# Reshaping a minibinder against SulA

The surface this binder covered on SulA, a cell division inhibitor from Alkalimonas, centred on a largely hydrophobic strand with backbone groups available for hydrogen bonding. Helices and loops on either side added nonpolar patches, glutamines and lysines.

Target sequence: MSSPQSRKQTSMNISNQPGLHYCLPSAEQQESRYLHELLQQQQHAKGWTLILAPETTSLKVLADMEVFQQSRTLLIHRKQIQDLAGTLKKAILAGTCSCIINFAELTDLQQTHELSLLAESCGCAVYCFTTNTSWCH

Starting binder, 63 residues: SDEEREILDKFFENQKKLHELLPELRAKDESKYEEIWEILLSDEISNEEIIKLIEEIEKILKQ

In silico complex, binder last:
Amino acid sequence: MSSPQSRKQTSMNISNQPGLHYCLPSAEQQESRYLHELLQQQQHAKGWTLILAPETTSLKVLADMEVFQQSRTLLIHRKQIQDLAGTLKKAILAGTCSCIINFAELTDLQQTHELSLLAESCGCAVYCFTTNTSWCH
Amino acid sequence: SDEEREILDKFFENQKKLHELLPELRAKDESKYEEIWEILLSDEISNEEIIKLIEEIEKILKQ
């Protein structure tokens, strides 16, 4: 069952609506495909894409993607974040980023709701990825 | 805090400058591009190091 020409199923329908989106890949290969499709979608956007707090494994996968190397991306590592909600609010309000790929876990439900409303009003799509096994059920 | 926000703003602006230079670097010196690309993705990178990378790239592009 090998199909080296299975590229005809490379497109995924990823919503580009402003607001928060939870991306719950069932496996690391699905995460890679999701990230690749998301970045391809953003190649037509005029804004920047922010990569927030990626895990080392996710960053290695991204680094090997040609679409990532060609993308207008900004990167903030976990070590550089003292206030996740504040960092997200700043990025959303700045208008620089039309897309944020967030690997950090948002644990405060009220802050998450406020961030969702803010992203909607500012025209920013925030995609929350997690490698936490509680999300991969 | 206002201080943390100013640091983040500077980090964004410096990264944008670096990314705007990378395509020209790749075209002129691909080996150096690959070296700098790996440094940029390191979790050890700082604003000072990004500024130094920008200066290094600008020197290369003037050659």

All structures and binding outcomes described here were computed by a predictive model, not measured.

## Candidate 1: K16->M and R26->Q

In the binder's first helix, K16 lay against target W48 and T96, while R26 formed a salt bridge with target E66. The pair was predicted to weaken binding, so the starting design remained the current lead. M16 kept both neighbours and added target L74, but Q26 had no steady partner. Losing the salt bridge may have outweighed the extra packing.

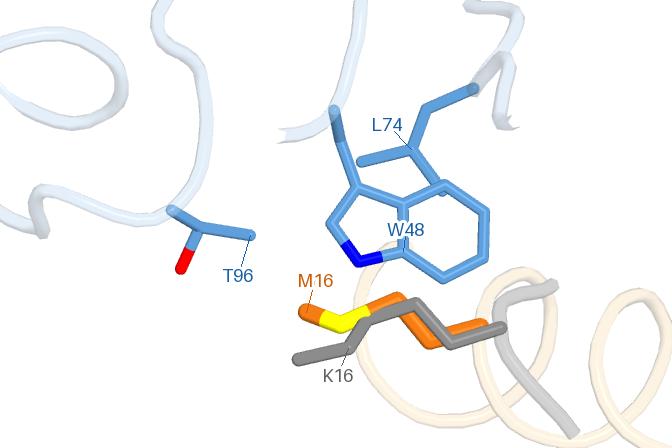
K16->M beside target W48, L74 and T96, with the old side chain gray, the new one orange and target residues blue. Here and below, any dashes link polar atoms that lie close in one sampled model; some don't hold up in repeat predictions, and the text doesn't count them.

## Candidate 2: Q15->N

Q15, in helix 1, touched target L74 and L75 and hydrogen-bonded to the latter's backbone. This candidate scored far below the current lead and could not be placed reliably on SulA. Asparagine carries the same amide one carbon closer in, probably too short to reach the strand.

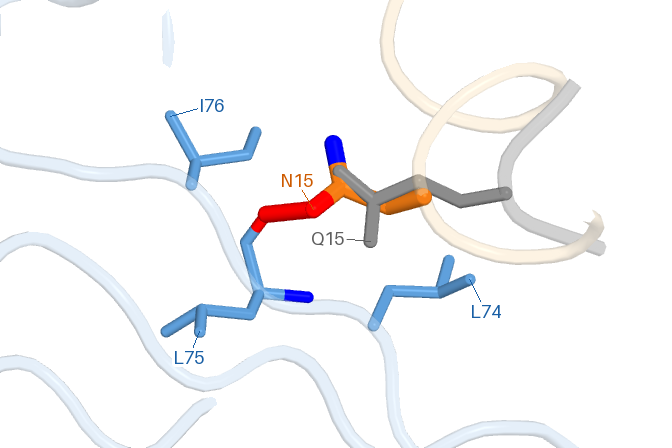
Q15->N near target L74, L75 and I76.

## Candidate 3: L40->W

L40, in helix 2, only grazed target L75 and H77. Tryptophan was predicted to improve binding and was carried forward. W40 nestled against target F68, T73 and L75, suggesting that its broad ring covered nonpolar surface beyond leucine's reach.

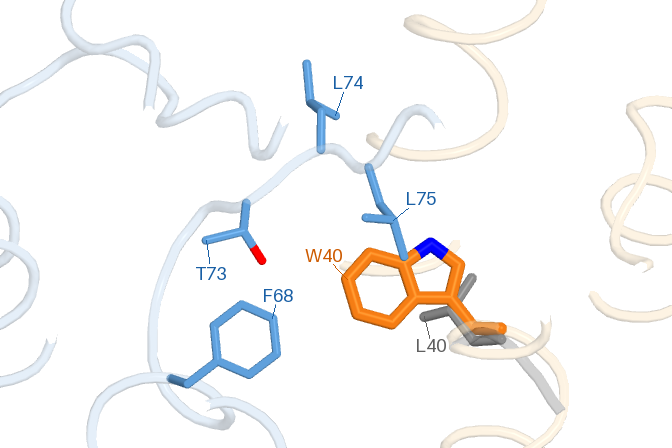
L40->W near target F68, T73, L74 and L75.

## Candidate 4: E4->D and L8->M

Early in helix 1, E4 paired with target K90, and L8 contacted target I76 and K90. The substitutions were predicted to be neutral and were not kept. D4 preserved the salt bridge and M8 added target T87, though binder K16 lost target T96. Conserving charge and hydrophobicity apparently changed little.

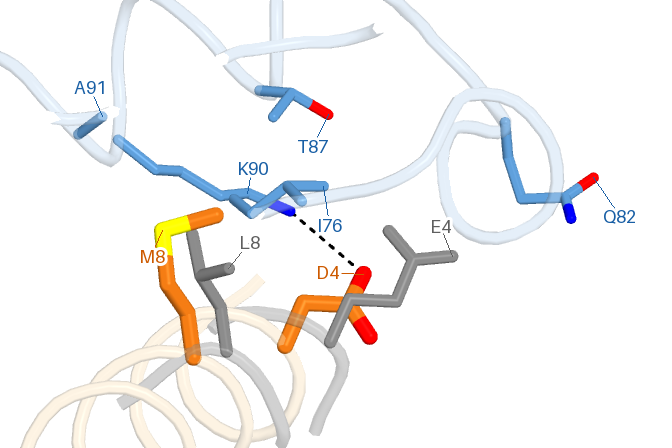
E4->D and L8->M near target I76, T87 and K90.

## Candidate 5: S46->T

The binder's loop residue S46 had no lasting contact with SulA. The candidate scored level with the current lead, which stayed. T46 likewise found no partner, so its extra methyl group presumably had nothing to bury.

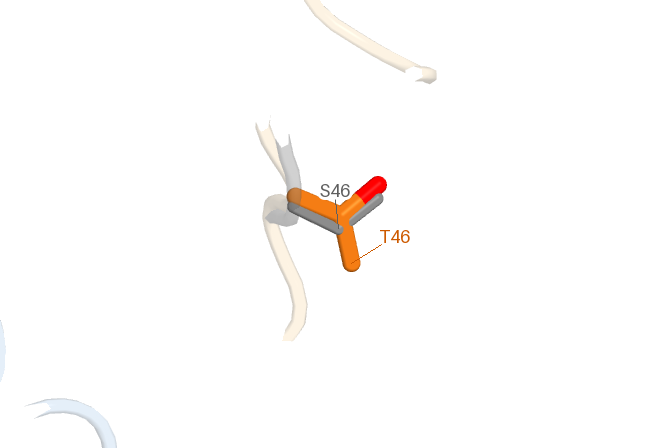
S46->T, with no target residue close enough to show.

## Candidate 6: W40->L and D43->R

W40 covered target F68, T73 and L75, and loop residue D43 adjoined target H77 and K79. The pair was predicted to impair binding severely, leaving no trustworthy binding geometry. Because the starting design had tolerated L40, a plausible further cause was arginine's positive charge beside target K79.

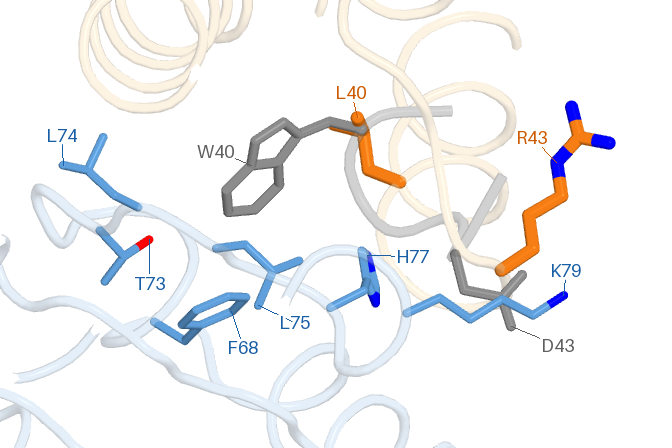
W40->L and D43->R near target F68, L75, H77 and K79.

## Candidate 7: E34->R

E34, in helix 2, made no persistent target contact. Reversing its charge was predicted to be neutral, and the current lead stood. R34 also stayed clear of SulA, which probably explained the indifference.

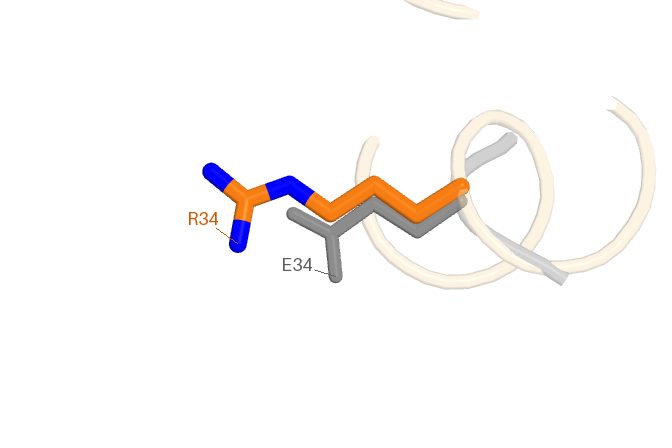
E34->R, with no target residue near enough to draw.

## Candidate 8: P23->Q and E34->R

Neither P23, in helix 1, nor E34 steadily engaged SulA. This was a better predicted binder, and both substitutions were kept. Q23 hydrogen-bonded to the backbone of target Q69, binder R26 gained a bond to that residue, and R34 merely brushed it. Since E34->R alone had been neutral, the gain likely came from replacing proline, which cannot donate hydrogen bonds.

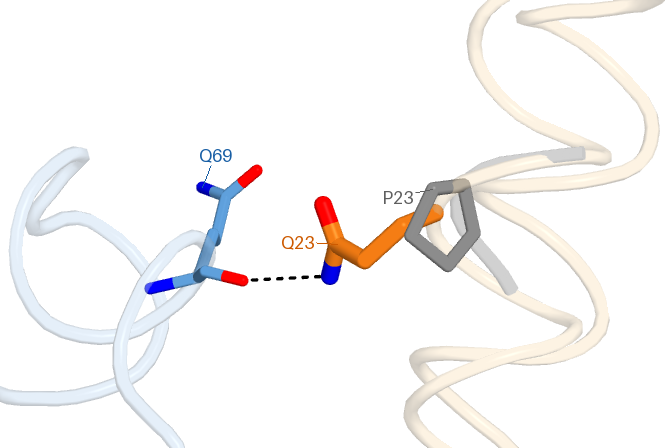
P23->Q beside target Q69.

## Candidate 9: F11->L and K16->M

In helix 1, F11 rested on target Q80 and K16 on target W48. Predicted binding was essentially unchanged, and neither substitution was retained. The smaller L11 only skimmed the surface, whereas M16 added target T96, so gains and losses may have cancelled.

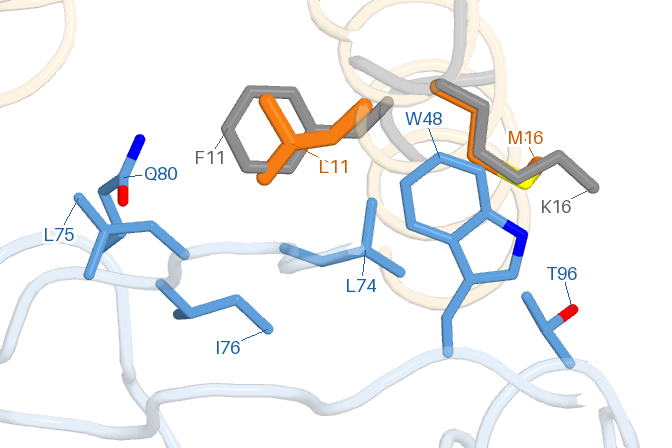
F11->L and K16->M near target W48, I76, Q80 and T96.

## Candidate 10: L8->R and D9->Q

L8 leaned on target K90, while its helix neighbour D9 lightly touched target A94. The pair was predicted to be deleterious. R8 made only glancing contacts, and Q9 none that lasted. Adding a positive charge and removing a negative one probably suited the nearby target lysine poorly.

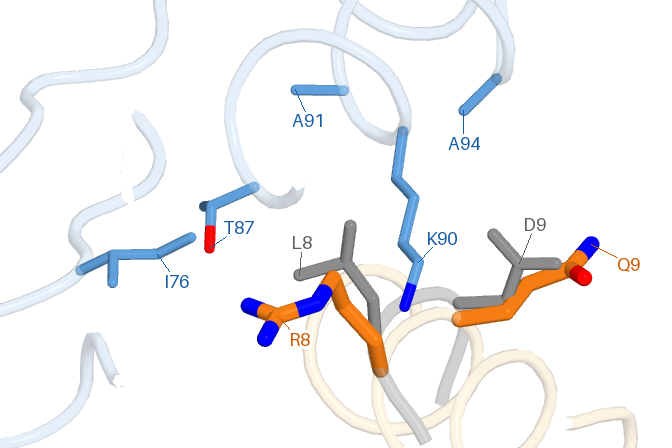
L8->R and D9->Q near target I76, T87, K90 and A94.

## Candidate 11: L41->A and I45->L

L41, in helix 2, sat against target L59, A63 and F68, with a backbone hydrogen bond to target H77. Loop residue I45 bonded through its backbone to target Q80. This was a far poorer predicted binder. L45 kept its bond, but A41 scarcely reached the hydrophobic patch, making lost nonpolar burial the likelier explanation.

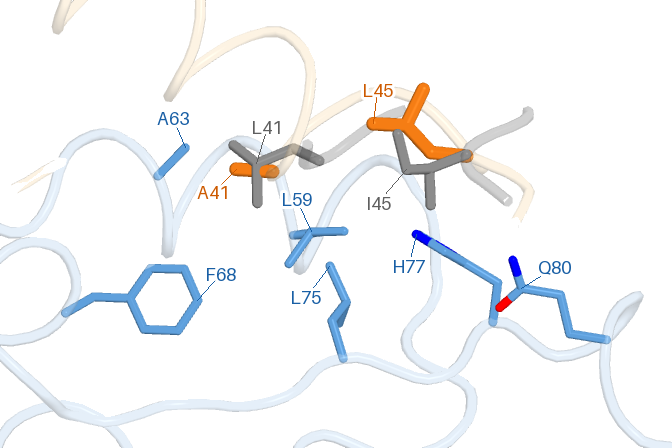
L41->A and I45->L near target L59, A63, F68 and Q80.

## Candidate 12: R5->L and K16->Y

In helix 1, R5 grazed target K90 and K16 met target W48. The candidate scored below the current lead. Yet L5 settled against target K90, and Y16 added target L74 and a hydrogen bond to target T96. Binder E4 lost its salt bridge, but the contacts did not clearly explain the decline.

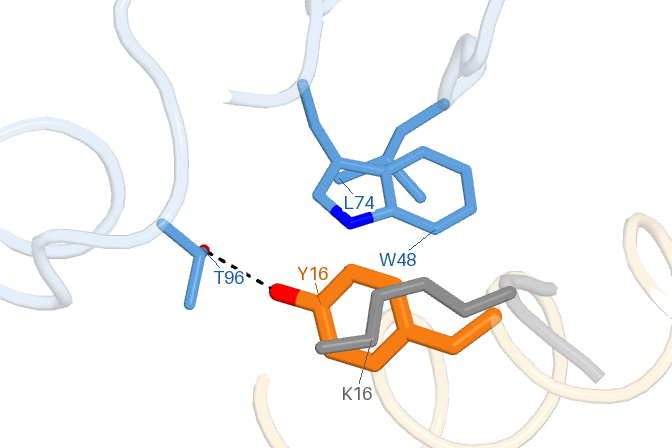
K16->Y near target W48, L74 and T96.

## Candidate 13: Q15->H and E44->Q

Q15 touched target L74 and bonded to the backbone of target L75, while loop residue E44 formed a salt bridge with target K79. The pair was predicted to weaken binding greatly, and no dependable complex emerged. Histidine, like asparagine, may have missed glutamine's bonding geometry, although the lost charge could also have mattered.

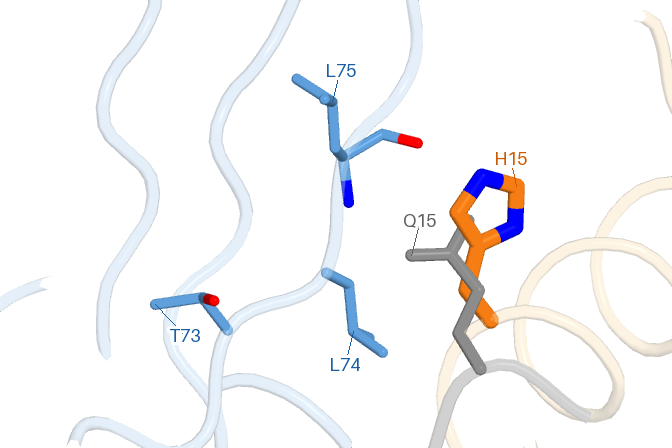
Q15->H near target T73, L74 and L75.

## Candidate 14: F12->Y and L41->N

F12, in helix 1, lay among target L50, L74, I76, A91 and T96, and L41 covered the patch around target F68. The substitutions were predicted to be strongly deleterious, leaving the binder's placement uncertain. Both put polar groups into largely hydrophobic sites, where shedding water was probably costly.

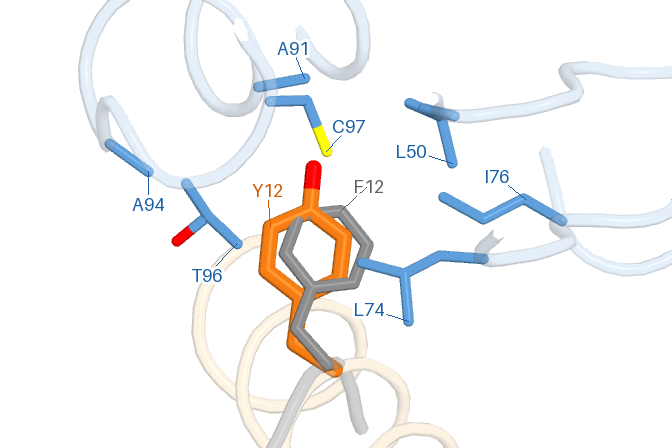
F12->Y near target L50, L74, I76, A91 and T96.

## Candidate 15: W37->L and I45->S

W37, in helix 2, contacted target F68 and Q69, and I45 offered only its backbone bond to target Q80. The pair was predicted to strengthen binding and joined the current lead. S45 retained that bond and added one to target H77, while L37 just brushed target A63. The new hydroxyl may have helped, as might reduced bulk near binder W40, but neither substitution was tested alone.

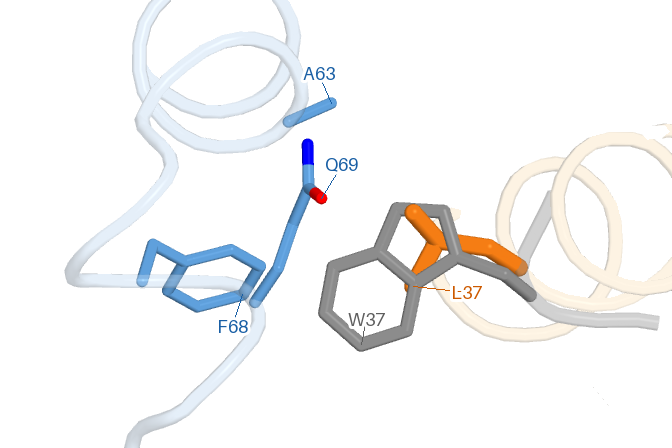
W37->L near target A63, F68 and Q69.

## Candidate 16: H19->Y and Y33->F

H19, in helix 1, touched target W48 and R72 and bonded to the backbone of target S71. Y33, in helix 2, rested on target Q69. The candidate scored about even with the current lead and was set aside. Y19 bonded to the backbone of target Q70 instead, and F33 kept its contact, apparently an equal exchange.

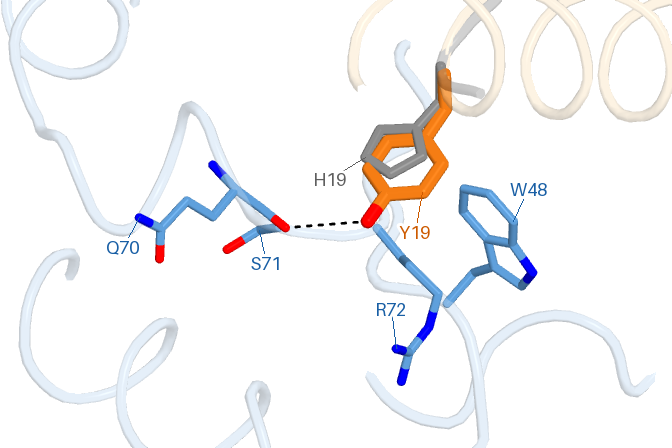
H19->Y near target W48, Q70, S71 and R72.

## Candidate 17: E4->Q and Q23->R

E4 held a salt bridge with target K90, and Q23 bonded to the backbone of target Q69. Replacing both was predicted to impair binding. Q4 still hydrogen-bonded to the lysine but lacked the charge pairing, and R23 had no stable partner. Either loss could have been responsible.

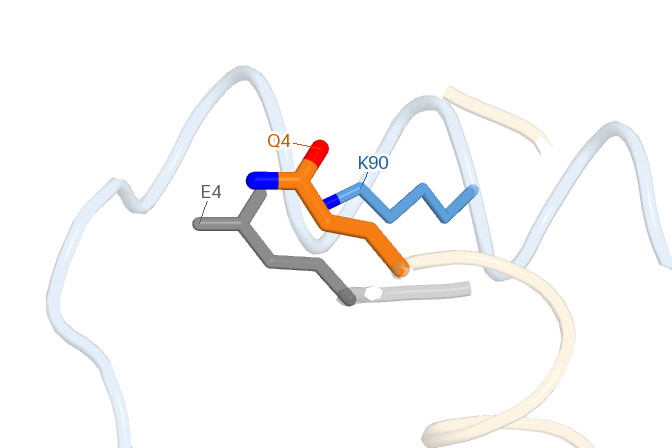
E4->Q beside target K90.

## Candidate 18: Y33->F

Binder Y33 lay against target Q69. Removing its hydroxyl was predicted to be neutral, so tyrosine stayed. F33 made the same contact, suggesting that the ring sufficed.

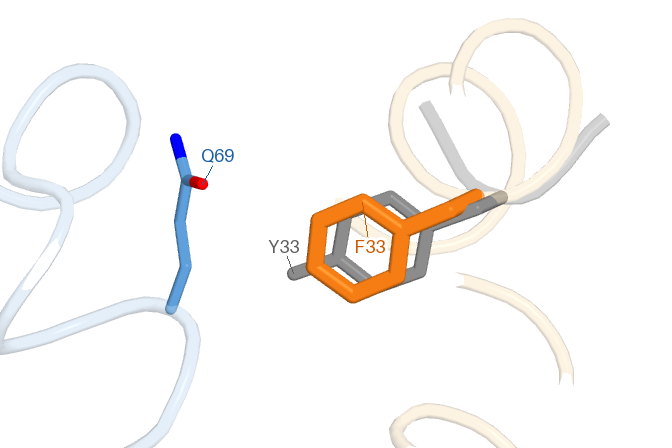
Y33->F beside target Q69.

## Candidate 19: F12->Y and D43->T

F12 contacted target L50, L74, I76 and T96, while D43 adjoined target H77 and K79. This was a poorer predicted binder. Y12 lost target L50 and I76, T43 lost target K79, and binder L41 and S42 lost their backbone bonds to target H77. The hydroxyl may have displaced the ring, while threonine possibly shifted the loop.

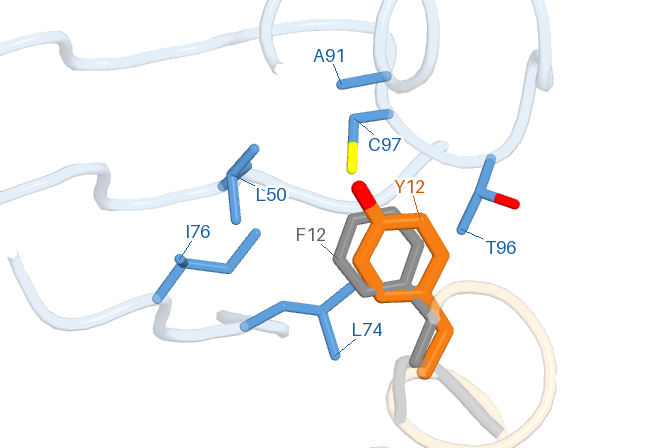
F12->Y near target L50, L74, I76 and T96.

## The final design

Candidate 15 was the best overall, carrying P23->Q, E34->R, W37->L, L40->W and I45->S. It was a far better predicted binder than the start, with a confidently modelled interface.

Final sequence: SDEEREILDKFFENQKKLHELLQELRAKDESKYREILEIWLSDESSNEEIIKLIEEIEKILKQ

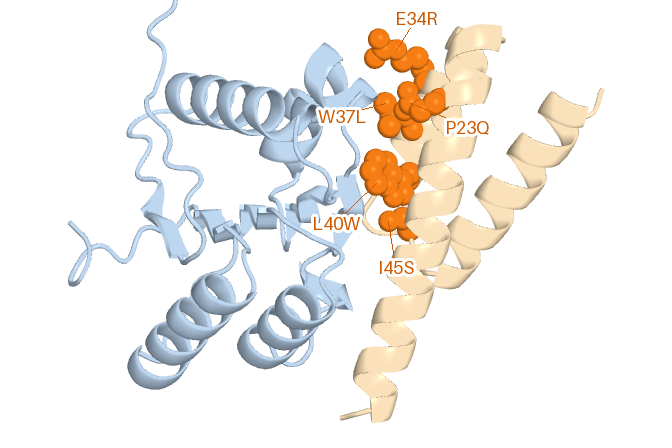
The final complex, with the target pale blue, the binder pale orange and side chains that differ from the start as orange spheres.

## What SulA wanted from a binder

The predictions favored hydrophobic anchors on both sides of the target strand: phenylalanine at binder position 12 against target L50, L74 and I76, and tryptophan at 40 with leucine at 41 around target F68. They also favored hydrogen bonds to the target backbone, from glutamine at 15 and probably at 23. The preferred design had serine at 45 beside target H77, and acidic residues at 4 and 43 near target K90 and K79.

The predictions disfavored shortening binder Q15. Paired substitutions also argued, less conclusively, against histidine at 15, tyrosine at 12 or 16, small or polar residues at 41, and arginine at 8 or 43, close to the target's lysines.